The starting design was a 115-residue nanobody set against the bifunctional (p)ppGpp synthetase/guanosine-3',5'-bis(diphosphate) 3'-pyrophosphohydrolase, with its three complementarity-determining regions (CDRs) lying across a highly charged surface of helices and loops. All structures and binding outcomes described here were computed, not measured.

Target sequence: MSTLERAIVVATRAHEGQYDKGGAAYILHPLRVMMQVSTPEQRIVAVLHDVIEDTPLTLSDLAREGFTLKILAALLALSRRDGESYEDFVVRLGCDPLARTVKMADLADNSDLSRIACPGPADLARLARYRQASAYLQALA

Starting nanobody: EVQLVESGGGLVQTGDSLRLSCAASGSDIRYSRTAWFRQAPGKQRELVARVKRNGAIVYADFAKVRFTISRDTAKQTVYLQMSSLRPEDTAVYYCAVTEDDDEYWGQGTQVTVSS

Computed backbone of the complex, before any changes:
Amino acid sequence: MSTLERAIVVATRAHEGQYDKGGAAYILHPLRVMMQVSTPEQRIVAVLHDVIEDTPLTLSDLAREGFTLKILAALLALSRRDGESYEDFVVRLGCDPLARTVKMADLADNSDLSRIACPGPADLARLARYRQASAYLQALA
Amino acid sequence: EVQLVESGGGLVQTGDSLRLSCAASGSDIRYSRTAWFRQAPGKQRELVARVKRNGAIVYADFAKVRFTISRDTAKQTVYLQMSSLRPEDTAVYYCAVTEDDDEYWGQGTQVTVSS
Repeated sequence: MSTLERAIVVATRAHEGQYDKGGAAYILHPLRVMMQVSTPEQRIVAVLHDVIEDTPLTLSDLAREGFTLKILAALLALSRRDGESYEDFVVRLGCDPLARTVKMADLADNSDLSRIACPGPADLARLARYRQASAYLQALA
Repeated sequence: EVQLVESGGGLVQTGDSLRLSCAASGSDIRYSRTAWFRQAPGKQRELVARVKRNGAIVYADFAKVRFTISRDTAKQTVYLQMSSLRPEDTAVYYCAVTEDDDEYWGQGTQVTVSS
């Protein structure tokens, strides 16, 4: 059975060399999200939540690392499907309590305007969508 | 603001090759997921191929052998090389870019494969 420390190693290696739009190492985002949640399972899911979407690693690779079916299910729920609208994605992941908790932390981190030097109309529209998603997920809890 | 323009479609014969292009403007595809989808008449839109932000590629089963997706981040262009085309490949082909959970679509380019 894999550990939080192993998840951090896996995520850090998988995201190595990736940067956000502000030029910061991309791994800082999953790490901040991890620090916003409280249980070991939540933190494992948080630090790994972008690995499938943004790196060569697959769900099968993560299964081989020894992460539980509960963790793998939450990671799958946090992965947007082909052709899935953002609204449908949020509704679907909201059915998984672990994924829901991590997504709320993810939305909180993505809503932090302090990391955007000059927010424009597109940034504000995206923030409004994130607020709607967060409100929806909070209502399910 | 983000605009995607597909090109390269047309009428071809079974066995031919085509290269589709998708020019992206108003976005930097280095920070996005990019994909090709297709929609045949009366059917739902389906994934053909996707490039993840790190460059990893996913293909639909029907595309794995005959189609190649690629991108040129310097030109901000996504490509779909299609070979050994069949009448079943007849569809409108759409380029899609997802950036910061925002999804953008082109207007599509028609590919018609005759016998």

Residues are numbered sequentially along each chain, not by an antibody scheme. In CDR1, Y31 lay against the target loop from Y19 to K21, and R33 formed a salt bridge with target E53. CDR2 presented R50, K52 and R53 to acidic parts of the target, while framework residues F37 and L47 touched target D82. CDR3 carried an unbroken acidic run, E99 to E103, that faced target K21, R80, R126 and R129. Each variant was compared with the parent sequence, meaning the best design up to that point.

The first edit, D100E, lengthened a CDR3 aspartate that formed salt bridges with target K21 and R126 and a backbone hydrogen bond to Y130. Predicted affinity was essentially unchanged, and the edit was not kept. The glutamate held on to target R126 and reached N110 but gave up K21 and Y130, while binder D101 gained hydrogen bonds to target Y86 and Y130. The gains and losses may have cancelled.

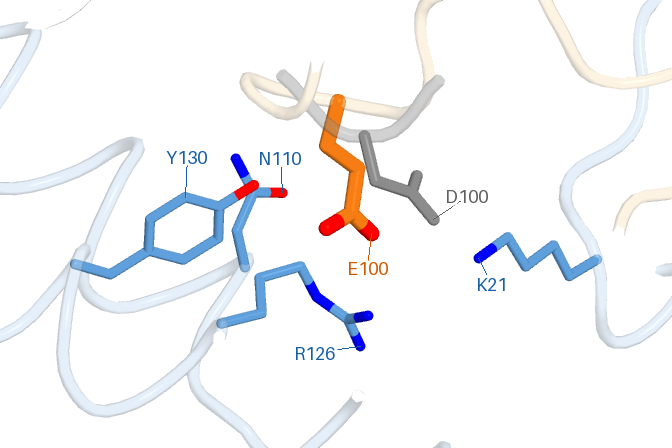
D100E, with the old side chain in gray, the new one in orange, and target K21, N110, R126 and Y130 in blue. Here and below, any dashes link polar atoms that lie close in one sampled model; the description keeps to bonds found in a majority of the models.

D102E made the same substitution at a CDR3 residue paired with target R129. The modelled interface neither improved nor deteriorated, so D102 stayed. The salt bridge survived, and the longer side chain's added packing against the arginine brought no evident benefit.

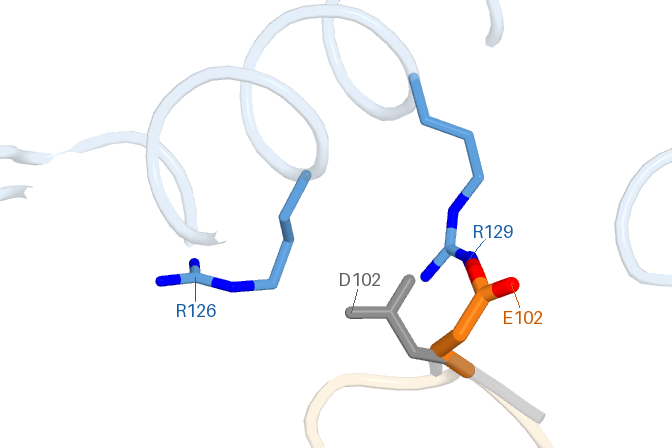
D102E beside target R126 and R129.

In CDR2, R50P replaced the arginine that formed a salt bridge with target D82. Predicted affinity fell, and the edit was discarded. The variant could not be placed reliably on the target, so its contacts were unknown. Losing the charge pair was a plausible cause, although proline, which lacks an amide hydrogen and restricts the backbone, could also have disturbed the fold.

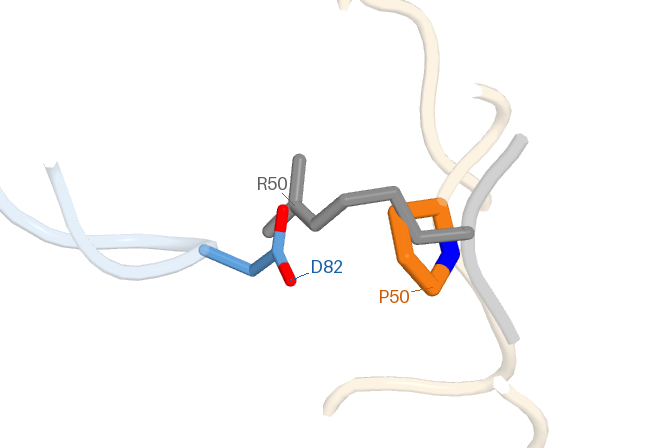
R50P beside target D82.

E99D shortened a CDR3 glutamate that lay against target K21 and paired with its charge. The variant came out level with the parent sequence and was set aside. Aspartate preserved the salt bridge without the packing, suggesting that the extra methylene group contributed little.

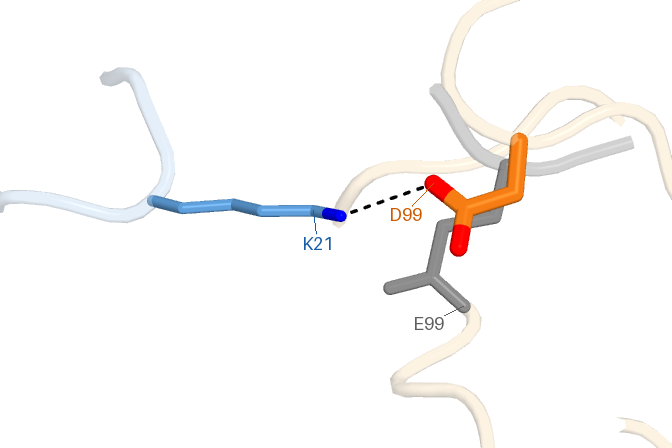
E99D with target K21.

D101G removed the side chain of a CDR3 residue that touched target Y86, hydrogen-bonded to Y130 and made backbone hydrogen bonds to R80 and R129. The modelled interface deteriorated, and D101 was retained. No dependable binding geometry emerged. Glycine could offer none of the side-chain interactions, and its flexibility may also have loosened the loop.

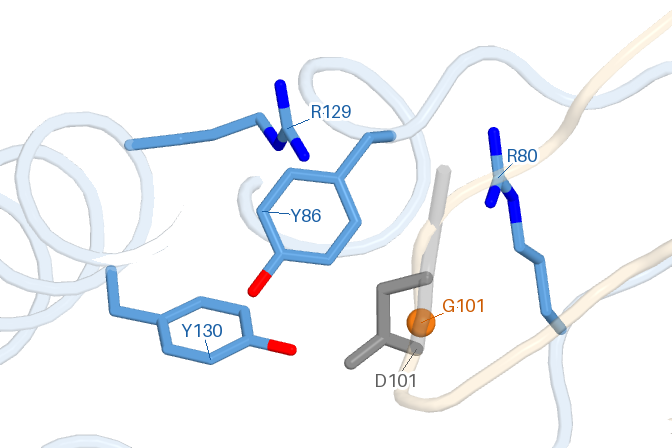
D101G among target R80, Y86, R129 and Y130.

Y31F took the hydroxyl group off the CDR1 tyrosine that rested on target Y19, D20 and K21. Predicted affinity rose, and this variant became the parent sequence. Phenylalanine touched the same residues, so the contacts alone did not explain the gain. Possibly the ring did the useful work, while the hydroxyl cost energy to strip of water.

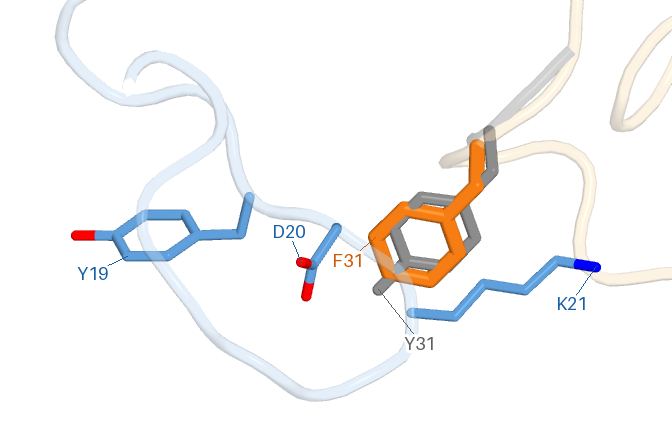
Y31F against target Y19, D20 and K21.

A56S added a hydroxyl to the CDR2 alanine in contact with target P56. It made no appreciable difference to predicted affinity and was not carried forward. Serine still met the proline, although binder N54 no longer did. Either small side chain appeared to fit at this position.

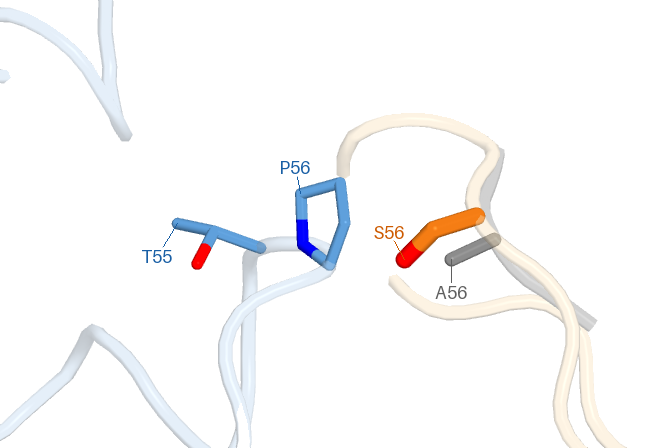
A56S near target T55 and P56.

D101N exchanged a carboxylate for a neutral amide of similar size. In the parent sequence, the aspartate lay against target Y86 and Y130, hydrogen-bonded to the latter, and made backbone hydrogen bonds to R80 and R129. Predicted affinity fell, and the edit was rejected. The complex was too uncertain for contacts to be assigned, but the failure of so close a mimic suggested that the charge or hydrogen-bonding pattern of aspartate mattered.

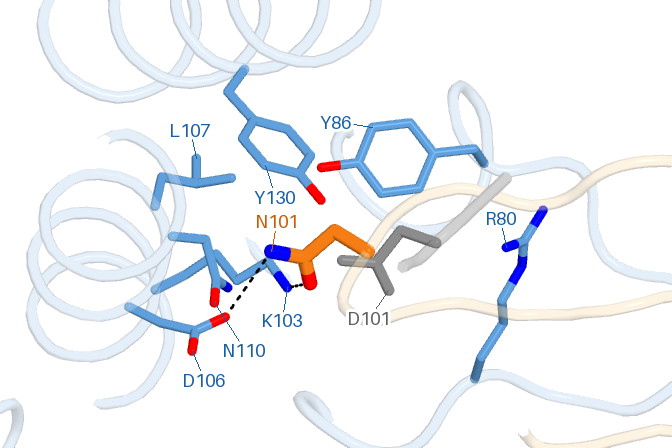
D101N with target R80, Y86, K103, D106, L107, N110 and Y130.

D101Y put an aromatic ring in place of the same aspartate, next to target Y86 and Y130. The modelled interface deteriorated, leaving the parent sequence as it was. The nanobody had no well-defined placement on the target. A bulky, neutral phenol was presumably a poor substitute for a compact carboxylate.

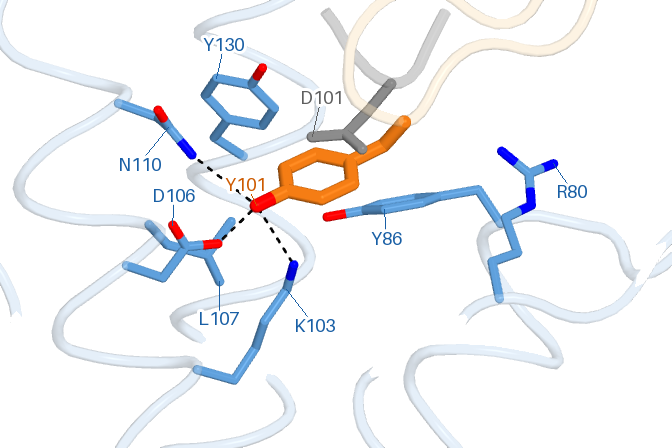
D101Y with target R80, Y86, K103, D106, L107, N110 and Y130.

K52V replaced a CDR2 lysine that hydrogen-bonded to the target backbone at I52 and T55. Predicted affinity held steady, and the lysine stayed. Valine instead packed against target D54 and T55, while binder N54 lost its contacts with target D54, T55 and P56. The new packing may have offset these losses, and a positive charge did not seem essential here.

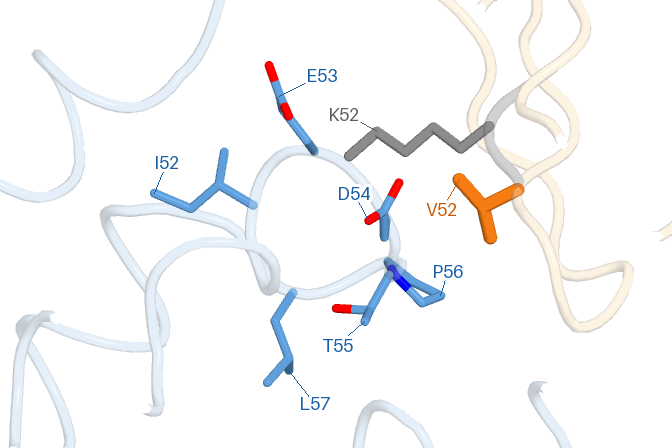
K52V alongside the target segment from I52 to L57.

E103A cut back the CDR3 glutamate that formed a salt bridge with target R80. The result was a fall in predicted affinity, and the edit was dropped. Although the model gave no trustworthy arrangement to inspect, a methyl group cannot pair with arginine, so the missing salt bridge was the likely cause.

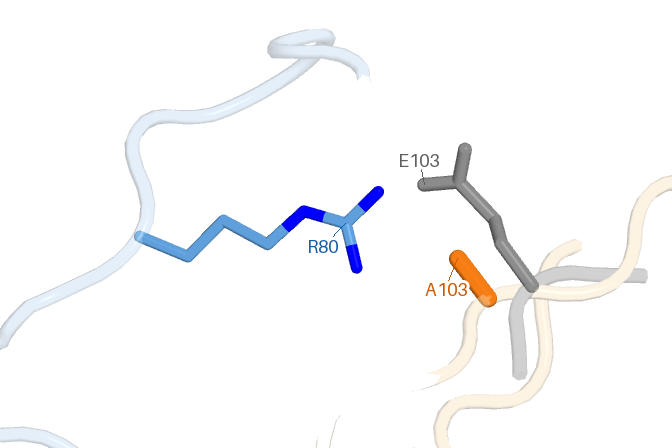
E103A beside target R80.

D101W introduced the largest side chain at the aspartate that touched target Y86 and Y130. The modelled interface deteriorated, and the variant was discarded. How it would sit on the target remained unresolved. Crowding by the indole may have compounded the loss of the carboxylate.

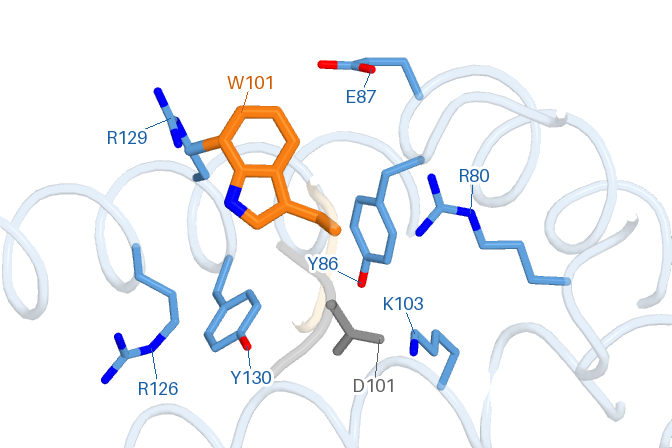
D101W among target R80, Y86, E87, K103, R126, R129 and Y130.

R53K swapped one basic residue for another in CDR2, where the arginine hydrogen-bonded to target Y26 and formed a closely packed salt bridge with target D54. Predicted affinity stayed about the same, and R53 remained. Lysine lost the bond to the tyrosine but maintained the charge pair, which suggested that the hydrogen bond was dispensable.

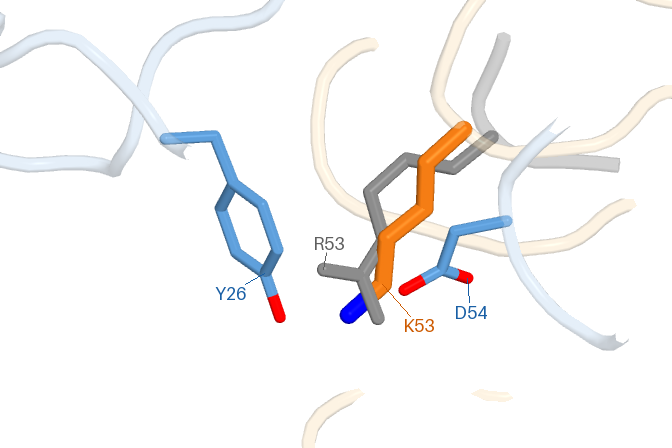
R53K with target Y26 and D54.

E103D shortened the acidic partner of target R80 by one methylene group. The modelled interface improved, and the edit joined Y31F in the parent sequence. Aspartate formed the same salt bridge, so no new contact accounted for the gain. Read together with E103A, the result suggested that this position needed a negative charge, and that a shorter, less mobile side chain supplied it at lower cost.

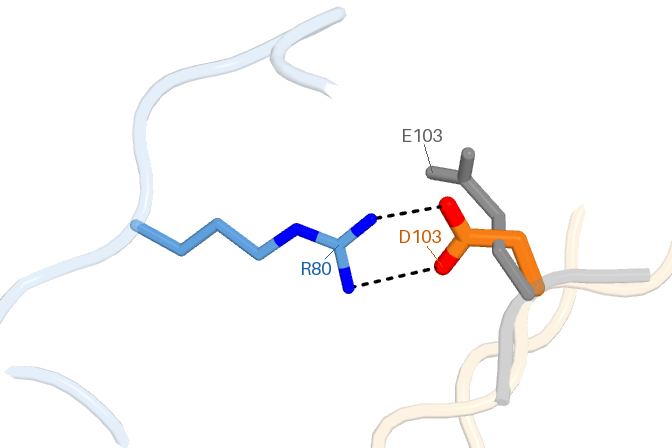
E103D beside target R80.

The next variant combined two CDR2 edits, N54G and I57T. The asparagine had touched target Q18, D54, T55 and P56, whereas the isoleucine had no persistent contact with the target. Predicted affinity rose, and both edits were carried forward. Binder G54 formed a backbone-to-backbone hydrogen bond with target D54, while binder T57 likewise found no lasting partner. Glycine may have let the loop approach more closely, but neither edit was tried alone, so neither could be given the credit.

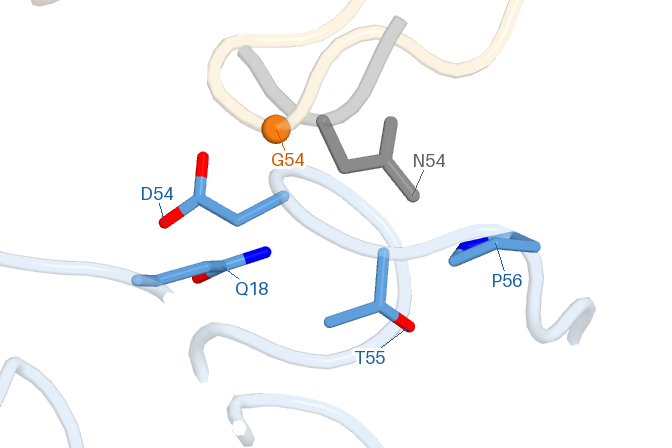
N54G with target Q18, D54, T55 and P56.

D102A removed the CDR3 carboxylate that paired with target R129. The modelled interface improved, making this variant the parent sequence. Alanine only grazed R129, and binder D101 lost its backbone hydrogen bond to that arginine, while binder R53 gained a salt bridge with target D50. Thinning the acidic run may have eased repulsion within CDR3 or allowed the nanobody to settle differently. This would also fit the neutral result of D102E, which had left the charge in place.

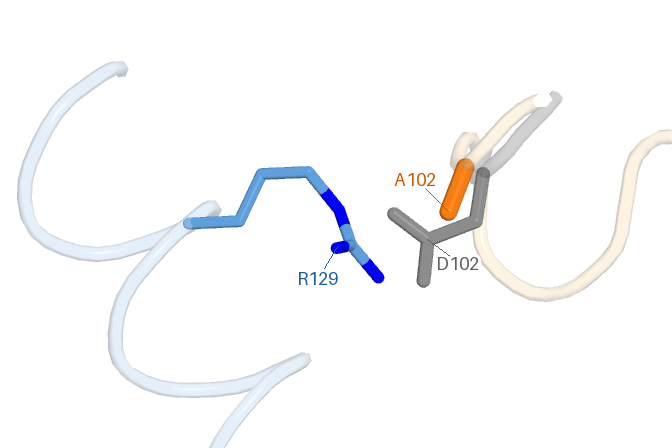
D102A beside target R129.

D101M placed a flexible, nonpolar side chain where aspartate contacted target Y86 and Y130, hydrogen-bonded to Y130 and made a backbone hydrogen bond to R80. Predicted affinity fell, so the aspartate was kept. Methionine preserved the backbone bond and nestled against target Y86, F89 and Y130, but the hydrogen bond to Y130 disappeared. The extra hydrophobic contact apparently could not repay the loss of the carboxylate.

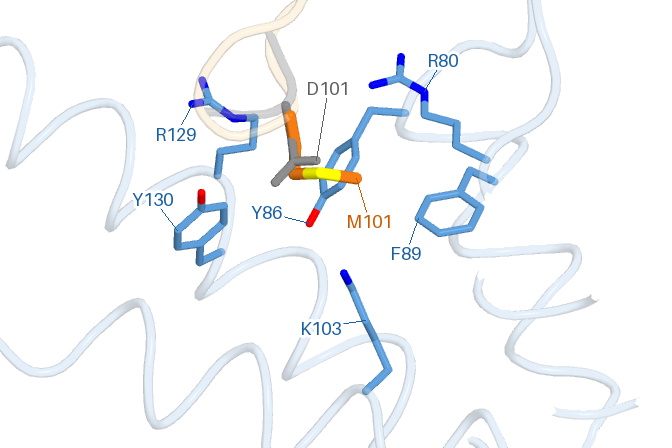
D101M among target R80, Y86, F89, K103, R129 and Y130.

D101Y was then tried on the updated parent sequence, again replacing the aspartate that touched target Y86 and hydrogen-bonded to Y130. Predicted affinity fell sharply, and the edit was rejected. The tyrosine pressed against target Y86, R126, R129 and Y130 and made a backbone hydrogen bond to R129, but the bonds to R80 and Y130 were gone. Binder E99 and D100 both lost their salt bridges with target K21, and D100 shifted its packing from target R126 to Y130. The ring probably made room for itself by displacing its neighbors in the loop.

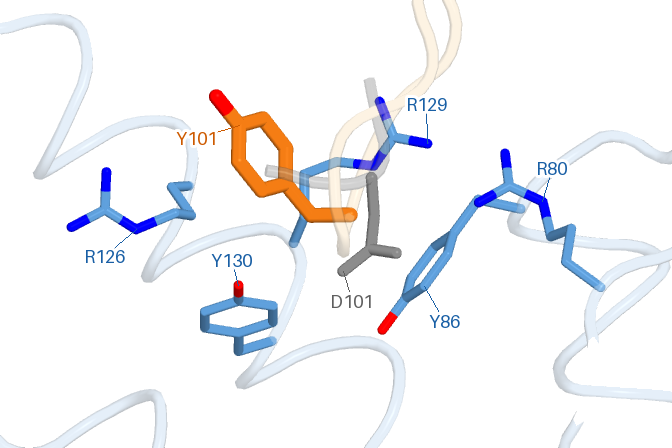
D101Y among target R80, Y86, R126, R129 and Y130.

The best design overall carried Y31F, N54G, I57T, D102A and D103 in place of E103. Its interface was modelled with confidence, and its predicted affinity was far higher than that of the starting nanobody.

Final sequence: EVQLVESGGGLVQTGDSLRLSCAASGSDIRFSRTAWFRQAPGKQRELVARVKRGGATVYADFAKVRFTISRDTAKQTVYLQMSSLRPEDTAVYYCAVTEDDADYWGQGTQVTVSS

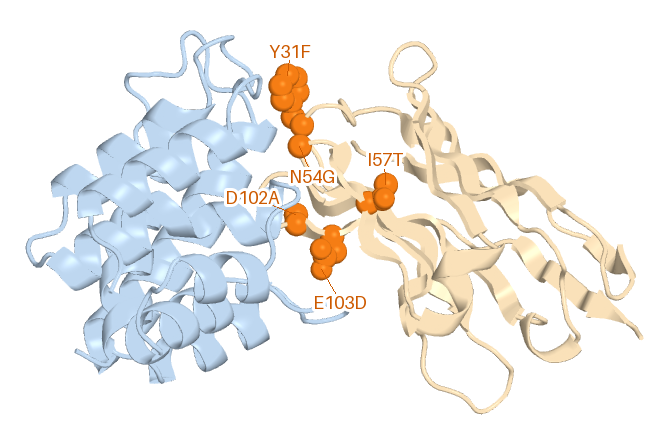
The whole final complex, with the target in pale blue, the binder in pale orange and the side chains that differ from the start as orange spheres.

Against this target, the predictions favored well-placed charges on a binder with a basic CDR2 and an acidic CDR3. The clearest preference was for aspartate at binder position 101, beside target Y86 and Y130, where glycine, asparagine, methionine, tyrosine and tryptophan all lowered predicted affinity. Binder position 103 called for an acid facing target R80, preferably aspartate. Either acid served at positions 99 and 100, near target K21 and R126, whereas position 102 did better with alanine despite giving up a salt bridge.

Elsewhere on the binder, the predictions favored phenylalanine over tyrosine at position 31, arginine over proline at 50 opposite target D82, and glycine at 54 together with threonine at 57. They accepted lysine or valine at 52, either arginine or lysine at 53 against target D54, and alanine or serine at 56. The edits to avoid were proline at 50, loss of the charge at 103, and replacement of D101, even by a larger side chain that touched more of the target.